# Reading a nanobody's grip on a lipoyl-binding domain

A phenylalanine sits in a loop of this target, a greasy ring beside a strand that mixes charged, polar and oily side chains. What should a binder place against it, and against the strand? The target is a lipoyl-binding domain-containing protein from Bacteroidota, and the binder is a nanobody.

Target sequence: MFIIDNTEYRTTLSAKYLKRKPYIIKNPKMLLAFMPGNIEEICVKKNDLVKMGEKLLVLEAMKMKNEILSPFDGKIKQVLVNKNDKVVKSQLLIELQ

Starting nanobody: QVQLVESGGGLVQAGDSLRLSCAASGRTSSIELVAWFRQAPGKEREFVAAIMWYLPIVYYADSVRGRFTISKDNAKNTVNLRMNSLKSEDTAIYYCAAIVELTEDGLQEPGEYDYWGQGTQVTVSS

Modelled complex:
Amino acid sequence: MFIIDNTEYRTTLSAKYLKRKPYIIKNPKMLLAFMPGNIEEICVKKNDLVKMGEKLLVLEAMKMKNEILSPFDGKIKQVLVNKNDKVVKSQLLIELQ
Amino acid sequence: QVQLVESGGGLVQAGDSLRLSCAASGRTSSIELVAWFRQAPGKEREFVAAIMWYLPIVYYADSVRGRFTISKDNAKNTVNLRMNSLKSEDTAIYYCAAIVELTEDGLQEPGEYDYWGQGTQVTVSS
């Protein structure tokens, strides 16, 4: 809460602003479960070097094998799930550095 | 509001590769997911592959997994489908489709898609 300029959020971060920016850009180094599901495959481990587009894991949800890819060239900081784990929406799966 | 135009279809031999492109225009910031469907003569449209517009998440039908690769060129607002090891059963009209409000419902249902291209023919001769 903040006004003054800053007294209100300017809840004027209004529908118009949100339409122009339909997403809040999340931390691309933190790969979250897009939806609930089961971890079917883990393709990487801590300290692996990965390239943009490289398959990191497979999340099975709603009868679909969702391949989650690396968004950039980087290094695996940690893998927080194991094969056959059940995950919930927004659960952190892999962190990149 | 969103227009989708497919290109890259043609006549090829079994075993060949082909690259399809789907150029998106209009209010492309509203797109959440783009998919390729295909329709062979006498059959219903079937899901081929999809890619999320803003996340590095891809999906493949089992019949094409390992042979087809979907990717997005952000600079051109274009989704590409690289089709390798083509078979005669891949012969179809290929359609690009977009969802502007993604739900947890199945991506394989054509009725979930808000915008469609007009299609591009792929013919694979044996």
């Amino acid at each position: 809460m903040f006004i003054i300029d800053n007294t209100e959020y300017r809840t004027t971060l209004s529908a118009k602003y949100l339409k122009r920016k339909p997403y809040i850009i999340k931390n691309p180094k933190m790969l979250l479960a897009f939806m609930p599901g089961n971890i079917e495959e883990i393709c990487v481990k801590k300290n692996d070097l990965v390239k943009m587009g490289e398959k990191l894991l497979v999340l099975e949800a709603m009868k679909m094998k969702n391949e989650i890819l690396s968004p950039f060239d980087g290094k695996i900081k940690q893998v927080l799930v194991n094969k056959n784990d059940k995950v919930v929406k927004s659960q952190l799966l892999i962190e990149l550095q | 509001q969103v227009q989708l135009v497919e290109s890259g279809g043609g006549l090829v031999q079994a075993g060949d590769s082909l690259r399809l492109s789907c150029a998106a225009s209009g209010r492309t910031s509203s797109i959440e997911l783009v998919a390729w469907f295909r329709q062979a003569p006498g059959k219903e449209r079937e899901f081929v592959a999809a890619i999320m517009w803003y996340l590095p998440i891809v999906y493949y039908a089992d019949s094409v997994r390992g042979r087809f690769t979907i990717s997005k060129d952000n600079a051109k607002n274009t989704v590409n489908l690289r089709m390798n090891s083509l078979k005669s059963e891949d012969t179809a009209i290929y359609y690009c489709a977009a969802i502007v409000e993604l739900t947890e419902d199945g991506l394989q249902e054509p009725g979930e898609y808000d915008y469609w291209g007009q299609g591009t023919q792929v013919t694979v001769s044996s």

Numbering runs sequentially along each chain, not by an antibody scheme. Nothing here was measured in a lab: a structure prediction model supplies the structures, and its score for the interface calls each effect.

The phenylalanine is the target's F34. In the starting model, M52, I57 and L102 of the nanobody pack on it. CDR2 also runs along the target's strand, where the backbones of P56 and V58 hydrogen-bond with the backbones of L69 and E67. Each round below changes the current lead, the best design so far.

## 1. Positions 57, 59 and 100

Three swaps arrive together: I to V at position 57, Y to F at position 59, and V to E at position 100. In CDR2, I57 packs on the target's F34 and I68, while Y59 packs on M64 and N66 and hydrogen-bonds to N66. In CDR3, V100 has no steady contact. What does the trio do?

It is predicted to improve binding, so all three swaps carry forward. V57 keeps F34 but loses I68. F59 gives up the hydrogen bond, keeps M64 and N66, and adds F34 and M62. E100 still touches nothing steadily. A less polar ring may suit this oily patch better, though the round cannot separate the swaps.

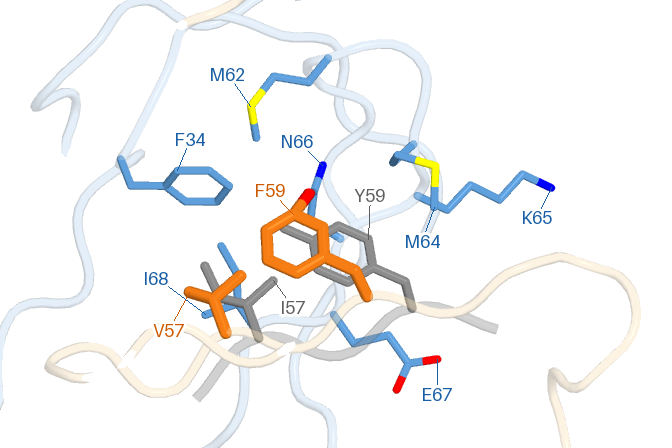
Y to F at position 59 and I to V at position 57, near the target's F34, M64, N66 and I68; the old side chains are gray, the new ones orange and the target's residues blue. Dashes in these pictures mark polar contacts in a single prediction; only those that persist from model to model count as bonds in the text.

## 2. Positions 58, 103 and 106

V58 in CDR2 packs on the target's E67 and L69, and its backbone bonds with that of E67. In CDR3, T103 grazes M35 and M62, and G106 grazes M62. How does the current lead take V to P at position 58, T to Y at position 103, and G to S at position 106?

The set is predicted to impair binding severely, and the lead stands. The model settles on no reliable placement, so there are no new contacts to read. Proline is a poor fit for strand-like backbone pairing, which may matter at 58, but the other two swaps could share the blame.

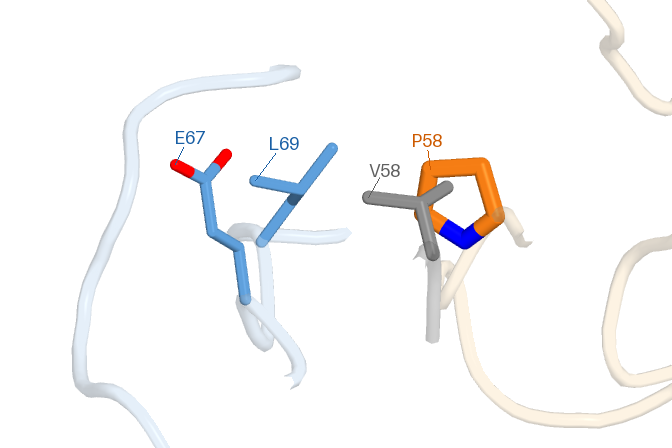
V to P at position 58, beside the target's E67 and L69.

## 3. Positions 102, 104 and 106

All in CDR3 now: L to V at position 102, E to Y at position 104, and G to E at position 106. In the lead, L102 packs on the target's M62, E104 packs on M35, and G106 grazes M62. Does a new aromatic ring pay for a smaller residue at 102?

Together the swaps are predicted to impair binding, and none is kept. Y104 does reach F34 and M35, but V102 and E106 hold nothing steady. The pose shifts, and F59 and L107 also lose M62. Less packing on that methionine may outweigh the tyrosine's gain.

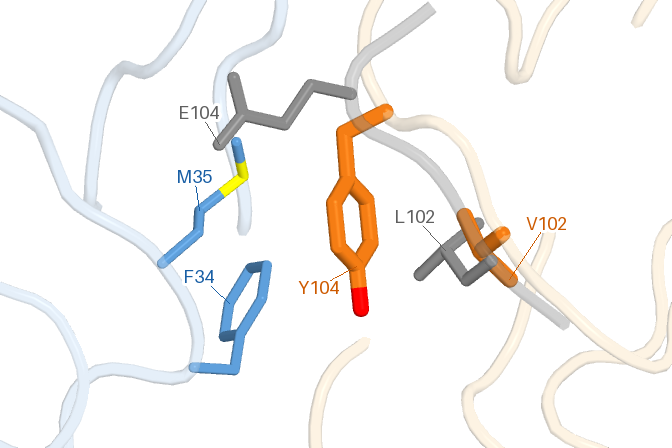
E to Y at position 104 and L to V at position 102, near the target's F34 and M35, with the old binder laid onto the new pose.

## 4. Position 52

M52 in CDR2 packs on the target's F34. What if this flexible side chain becomes an aromatic one, M to F at position 52, with nothing else changed?

This single swap is predicted to improve binding by a large margin, and F52 joins the lead. It still packs on F34. As the pose shifts, L55 gains F34 and V57 gains N66, while F47 loses M64 and F59 loses F34 and M62. Ring against ring is a plausible reason, since the gain comes without a longer contact list.

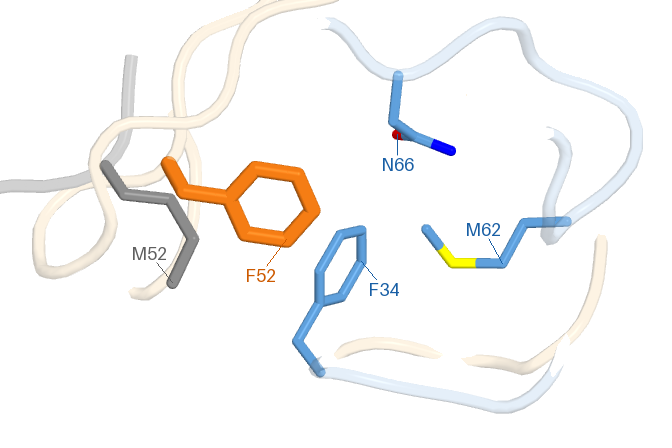
M to F at position 52, near the target's F34, M62 and N66.

## 5. Position 53

Next door in CDR2, W53 has no steady contact with the target. Is it free to change, W to T at position 53?

No: the swap is predicted to impair binding badly, and W53 stays. T53 touches nothing steadily either, and the shifted pose even lets F47 pack on the target's M64. The contacts do not explain the loss.

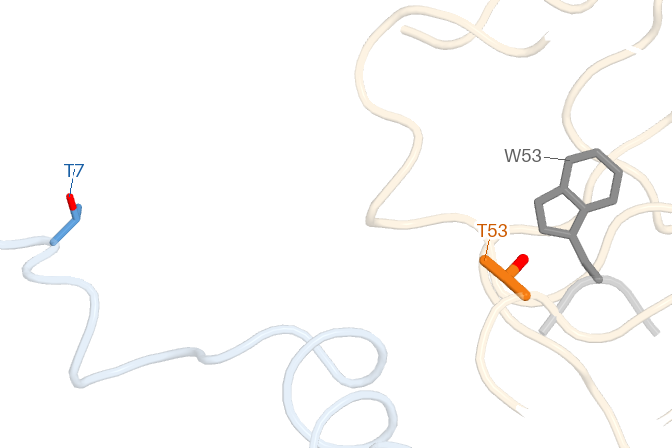
W to T at position 53, with the target's T7.

## 6. Positions 56, 58 and 59

Consider P to S at position 56, V to M at position 58, and F to L at position 59, all in CDR2. P56 packs on the target's L69 and bonds with it backbone to backbone. V58 does the same with E67 and also packs on L69. F59 packs on M64. How much change can this stretch absorb?

Not this much, it seems: the trio is predicted to impair binding heavily, and the lead is unchanged. No dependable pose emerges, so the new contacts are unknown. All three residues line the same strand, and any of them could carry the cost.

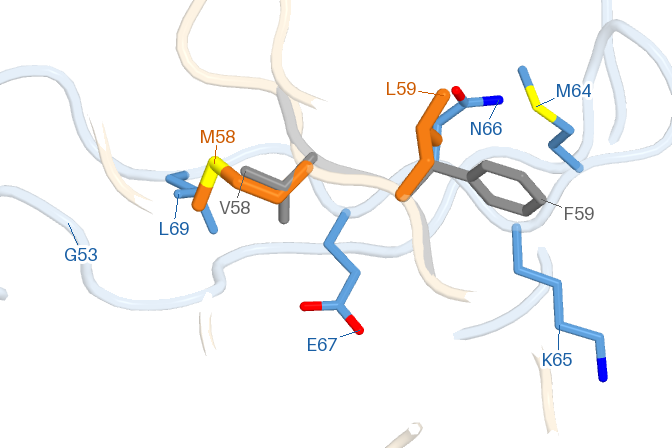
F to L at position 59 and V to M at position 58, near the target's M64, E67 and L69, with the variant laid onto the earlier design's pose.

## 7. Positions 57, 103 and 104

V57 packs on the target's F34, N66 and I68, while T103 and E104 in CDR3 only graze M62. Would larger, oilier side chains grip better: V to F at position 57, T to I at position 103, and E to L at position 104?

The combination is predicted to impair binding strongly, and the lead holds. Again the model offers no trustworthy pose. Phenylalanine may be too bulky for valine's place at 57, but the CDR3 swaps are not ruled out.

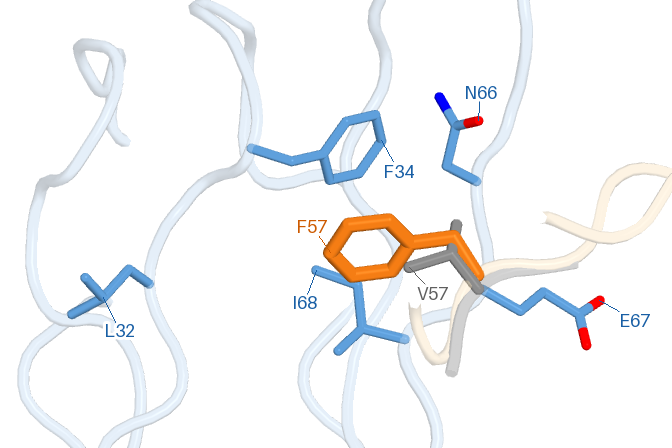
V to F at position 57, near the target's F34, N66 and I68, with the variant laid onto the earlier design's pose.

## 8. Positions 54, 59 and 104

In the lead, Y54 of CDR2 has no steady contact, F59 packs on the target's M64, and E104 grazes M62. What follows from Y to W at position 54, F to Y at position 59, and E to Q at position 104?

This round is predicted to impair binding, and the lead keeps its residues. The pose shifts, yet W54 still lacks a steady contact, Y59 still packs on M64, and Q104 still grazes M62. These contacts give no reason for the drop.

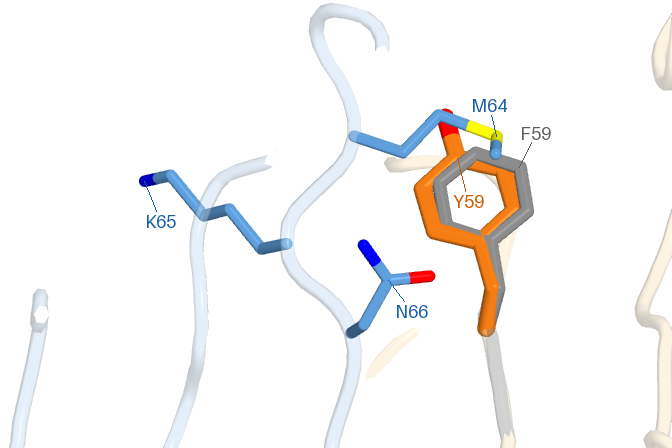
F to Y at position 59, near the target's M64, K65 and N66, with the old binder laid onto the new pose.

## 9. Position 54, to aspartate

Take Y54 alone, still without a steady contact. Could a negative charge find a use there, Y to D at position 54?

The swap is predicted to impair binding, so Y54 remains. The pose moves, and D54 just grazes the target's K26. Opposite charges meet, but so slight a contact may not repay the loss of a large aromatic side chain.

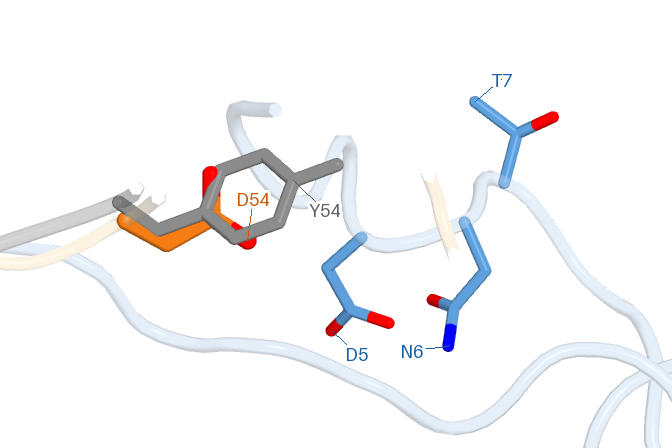
Y to D at position 54, near the target's D5, N6 and T7.

## 10. Positions 54, 59 and 105

D105 in CDR3 forms a salt bridge with the target's K63, F59 packs on M64, and Y54 holds nothing steady. What happens with D to E at position 105, F to Y at position 59, and Y to F at position 54?

Binding is predicted to be impaired, and the lead carries on as before. F54 grazes Y23 and I24, Y59 packs on M64 and K65, and L102 gains M62. But E105 makes no steady contact: it keeps the charge on a longer side chain, and the bridge is gone. That loss may contribute.

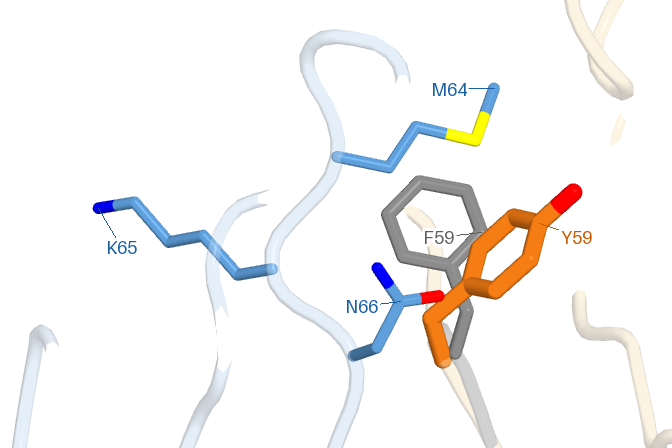
F to Y at position 59, near the target's M64, K65 and N66, with the old binder laid onto the new pose.

## 11. Positions 29, 105 and 107

Now S to T at position 29 in CDR1, with D to L at position 105 and L to W at position 107 in CDR3. S29 has no steady contact, D105 pairs with the target's K63, and L107 packs on M62 and M64. Can extra oily surface replace a charge pair?

The set is predicted to impair binding, and the lead is kept. T29 packs on Y23, L105 on M62, and W107 on M35 instead of its two methionines, all in a shifted pose. Uncharged leucine cannot form the salt bridge, one possible cost among several.

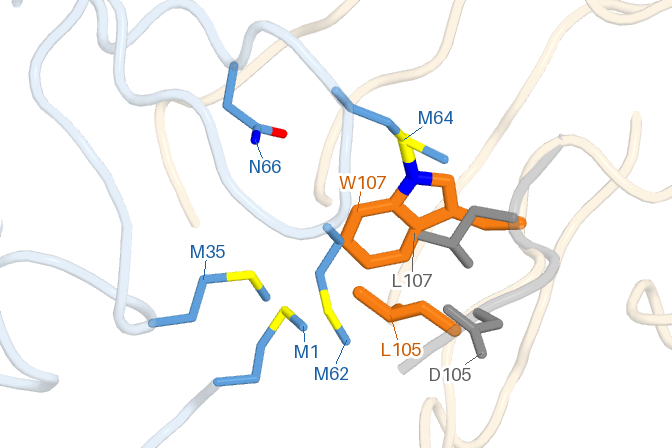
L to W at position 107 and D to L at position 105, near the target's M35, M62 and M64, with the old binder laid onto the new pose.

## 12. Positions 57, 59 and 104

V to I at position 57 and F to Y at position 59 restore the starting residues, and E to A at position 104 comes with them. V57 packs on the target's F34, N66 and I68, F59 packs on M64, and E104 grazes M62. Do the older residues suit the newer lead?

They are predicted, with A104, to impair binding greatly, and the lead stays put. Every listed contact survives, so the contacts do not explain the fall. It does agree with round 1, where the opposite swaps at 57 and 59 were part of a gain.

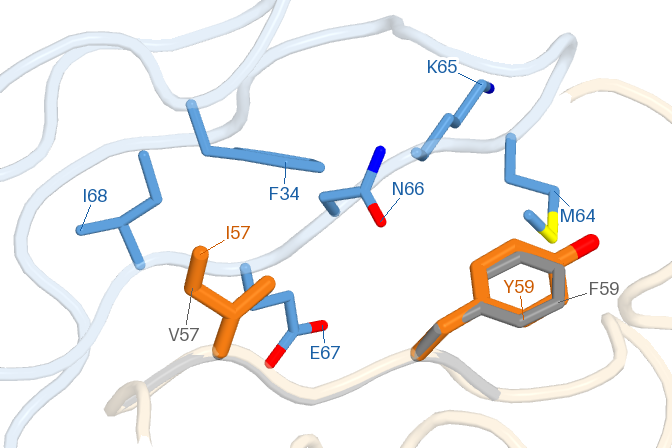
V to I at position 57 and F to Y at position 59, near the target's F34, M64, N66 and I68, with the old binder laid onto the new pose.

## 13. Position 54, to leucine

Y54 still has no steady contact. Does an oily side chain without a ring serve as well, Y to L at position 54?

The model predicts severely impaired binding, and Y54 is retained. L54 grazes the target's I25, and L102 gains M62 as the pose shifts. Losing the aromatic ring is a likely part of the cost.

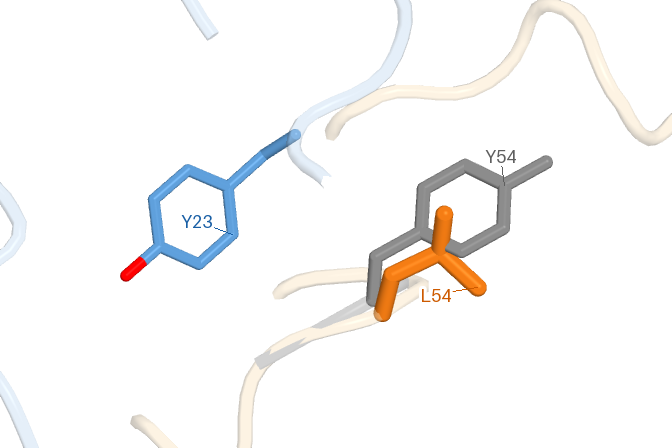
Y to L at position 54, near the target's Y23, with the old binder laid onto the new pose.

## 14. Position 54, to phenylalanine

Y to F at position 54 keeps the ring and drops only the hydroxyl. Y54 itself touches nothing steadily. Is the hydroxyl needed?

Apparently not: predicted binding is essentially unchanged, and the lead keeps Y54. F54 packs on the target's Y23 in a shifted pose. The ring seems to matter more than the polar group.

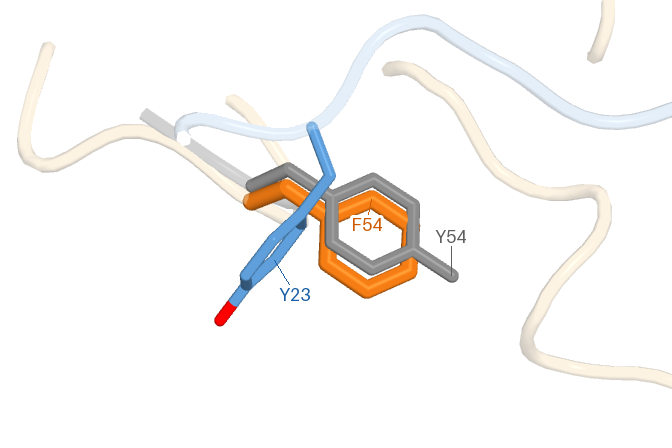
Y to F at position 54, near the target's Y23, with the old binder laid onto the new pose.

## 15. Position 55

L55 in CDR2 packs on the target's F34. What does a positive charge do there, L to K at position 55?

It is predicted to impair binding profoundly, and L55 stays. K55 still packs on F34, while F47 gains M64, and F59 and L102 gain M62. Even so, a charged group beside an oily ring is probably a poor trade.

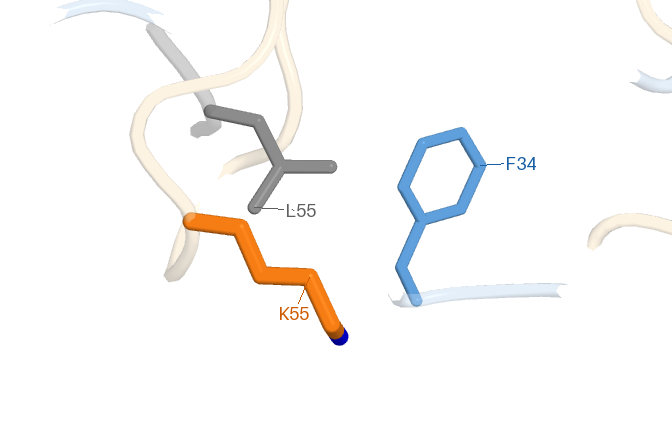
L to K at position 55, beside the target's F34.

## 16. Positions 54, 56 and 103

Y to F at position 54 returns, joined by P to V at position 56 and T to S at position 103. P56 packs on the target's L69 and shares a backbone hydrogen bond with it, T103 grazes M62, and Y54 has no steady contact. Does the group behave like F54 alone?

Far from it: binding is predicted to be impaired sharply, and the lead is untouched. No reliable pose is found. Since F54 alone is neutral, the cost probably involves V56, S103 or the combination.

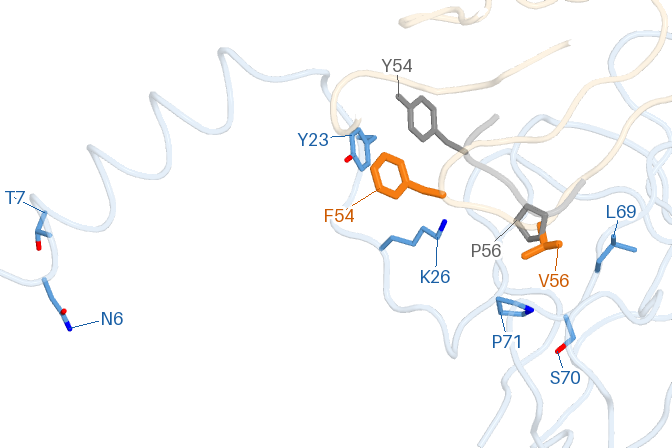
P to V at position 56 and Y to F at position 54, near the target's Y23, L69 and P71.

## 17. Positions 29, 58 and 59

S29 has no steady contact, V58 packs on the target's E67 and L69 and bonds with E67 through its backbone, and F59 packs on M64. Can the site take larger rings: S to H at position 29, V to Y at position 58, and F to W at position 59?

The trio is predicted to impair binding very strongly, and the lead persists. The model finds no pose worth reading. Added bulk along the strand may be the trouble, but the swaps cannot be told apart.

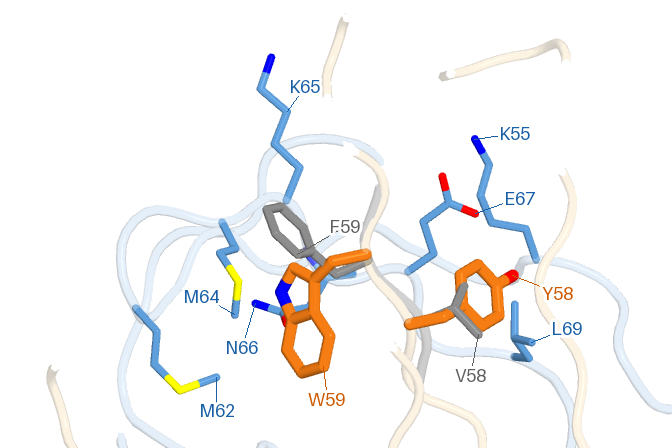
F to W at position 59 and V to Y at position 58, near the target's M64, E67 and L69, with the variant laid onto the earlier design's pose.

## 18. Positions 27, 102 and 108

R27 in CDR1 and L102 in CDR3 have no steady contact, and Q108 in CDR3 grazes the target's M64. What do R to L at position 27, L to V at position 102, and Q to P at position 108 bring?

Together they are predicted to improve binding, and all three enter the lead. V102 now packs on M35, while L27 and P108 touch nothing steadily. The pose shifts: F47 gains M64, and F52 and F59 gain M62. More oily packing on the methionines may help, though no single swap can claim it.

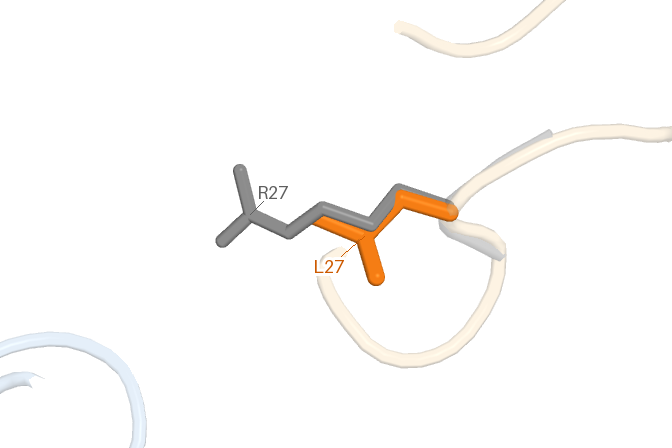
R to L at position 27, with the old binder laid onto the new pose and no target residue close enough to be drawn.

## What this target wants from a binder

The overall best design is the lead after round 18, predicted to bind far better than the start. It carries L27, F52, V57, F59, E100, V102 and P108.

Final nanobody: QVQLVESGGGLVQAGDSLRLSCAASGLTSSIELVAWFRQAPGKEREFVAAIFWYLPVVFYADSVRGRFTISKDNAKNTVNLRMNSLKSEDTAIYYCAAIEEVTEDGLPEPGEYDYWGQGTQVTVSS

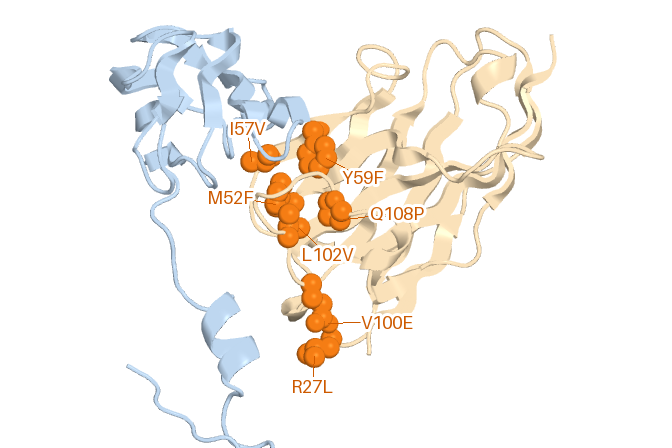
The whole final complex, with the target pale blue, the binder pale orange and the side chains that differ from the start shown as orange spheres.

The predictions favor an oily CDR2 surface against the target's F34, M62 and M64. The clearest lesson is at 52, where phenylalanine alone brings a large gain over methionine. At 55, leucine is favored and lysine's charge is to be avoided. At 54, an aromatic ring looks important: phenylalanine matches tyrosine, while leucine and aspartate each do worse alone. W53 is also worth keeping, for reasons the contacts do not show.

Along the target's strand, P56 and V58 pair with L69 and E67 through their backbones. Every swap tried at either position sits in a round that fails badly, but always with company, so keeping proline and valine is prudent rather than proven. The same caution covers V57 and F59. Valine and phenylalanine arrive in a gain, and every round that replaces either one loses.

CDR3 is harder to read. V102 appears in both a losing and a winning round, so its value seems to depend on its surroundings. Losing D105's salt bridge with K63 accompanies two losses, yet the final model does not show that bridge; it pairs E101 with the target's K19 instead. An acidic residue facing these lysines is reasonable, but less certain than the oily CDR2 core.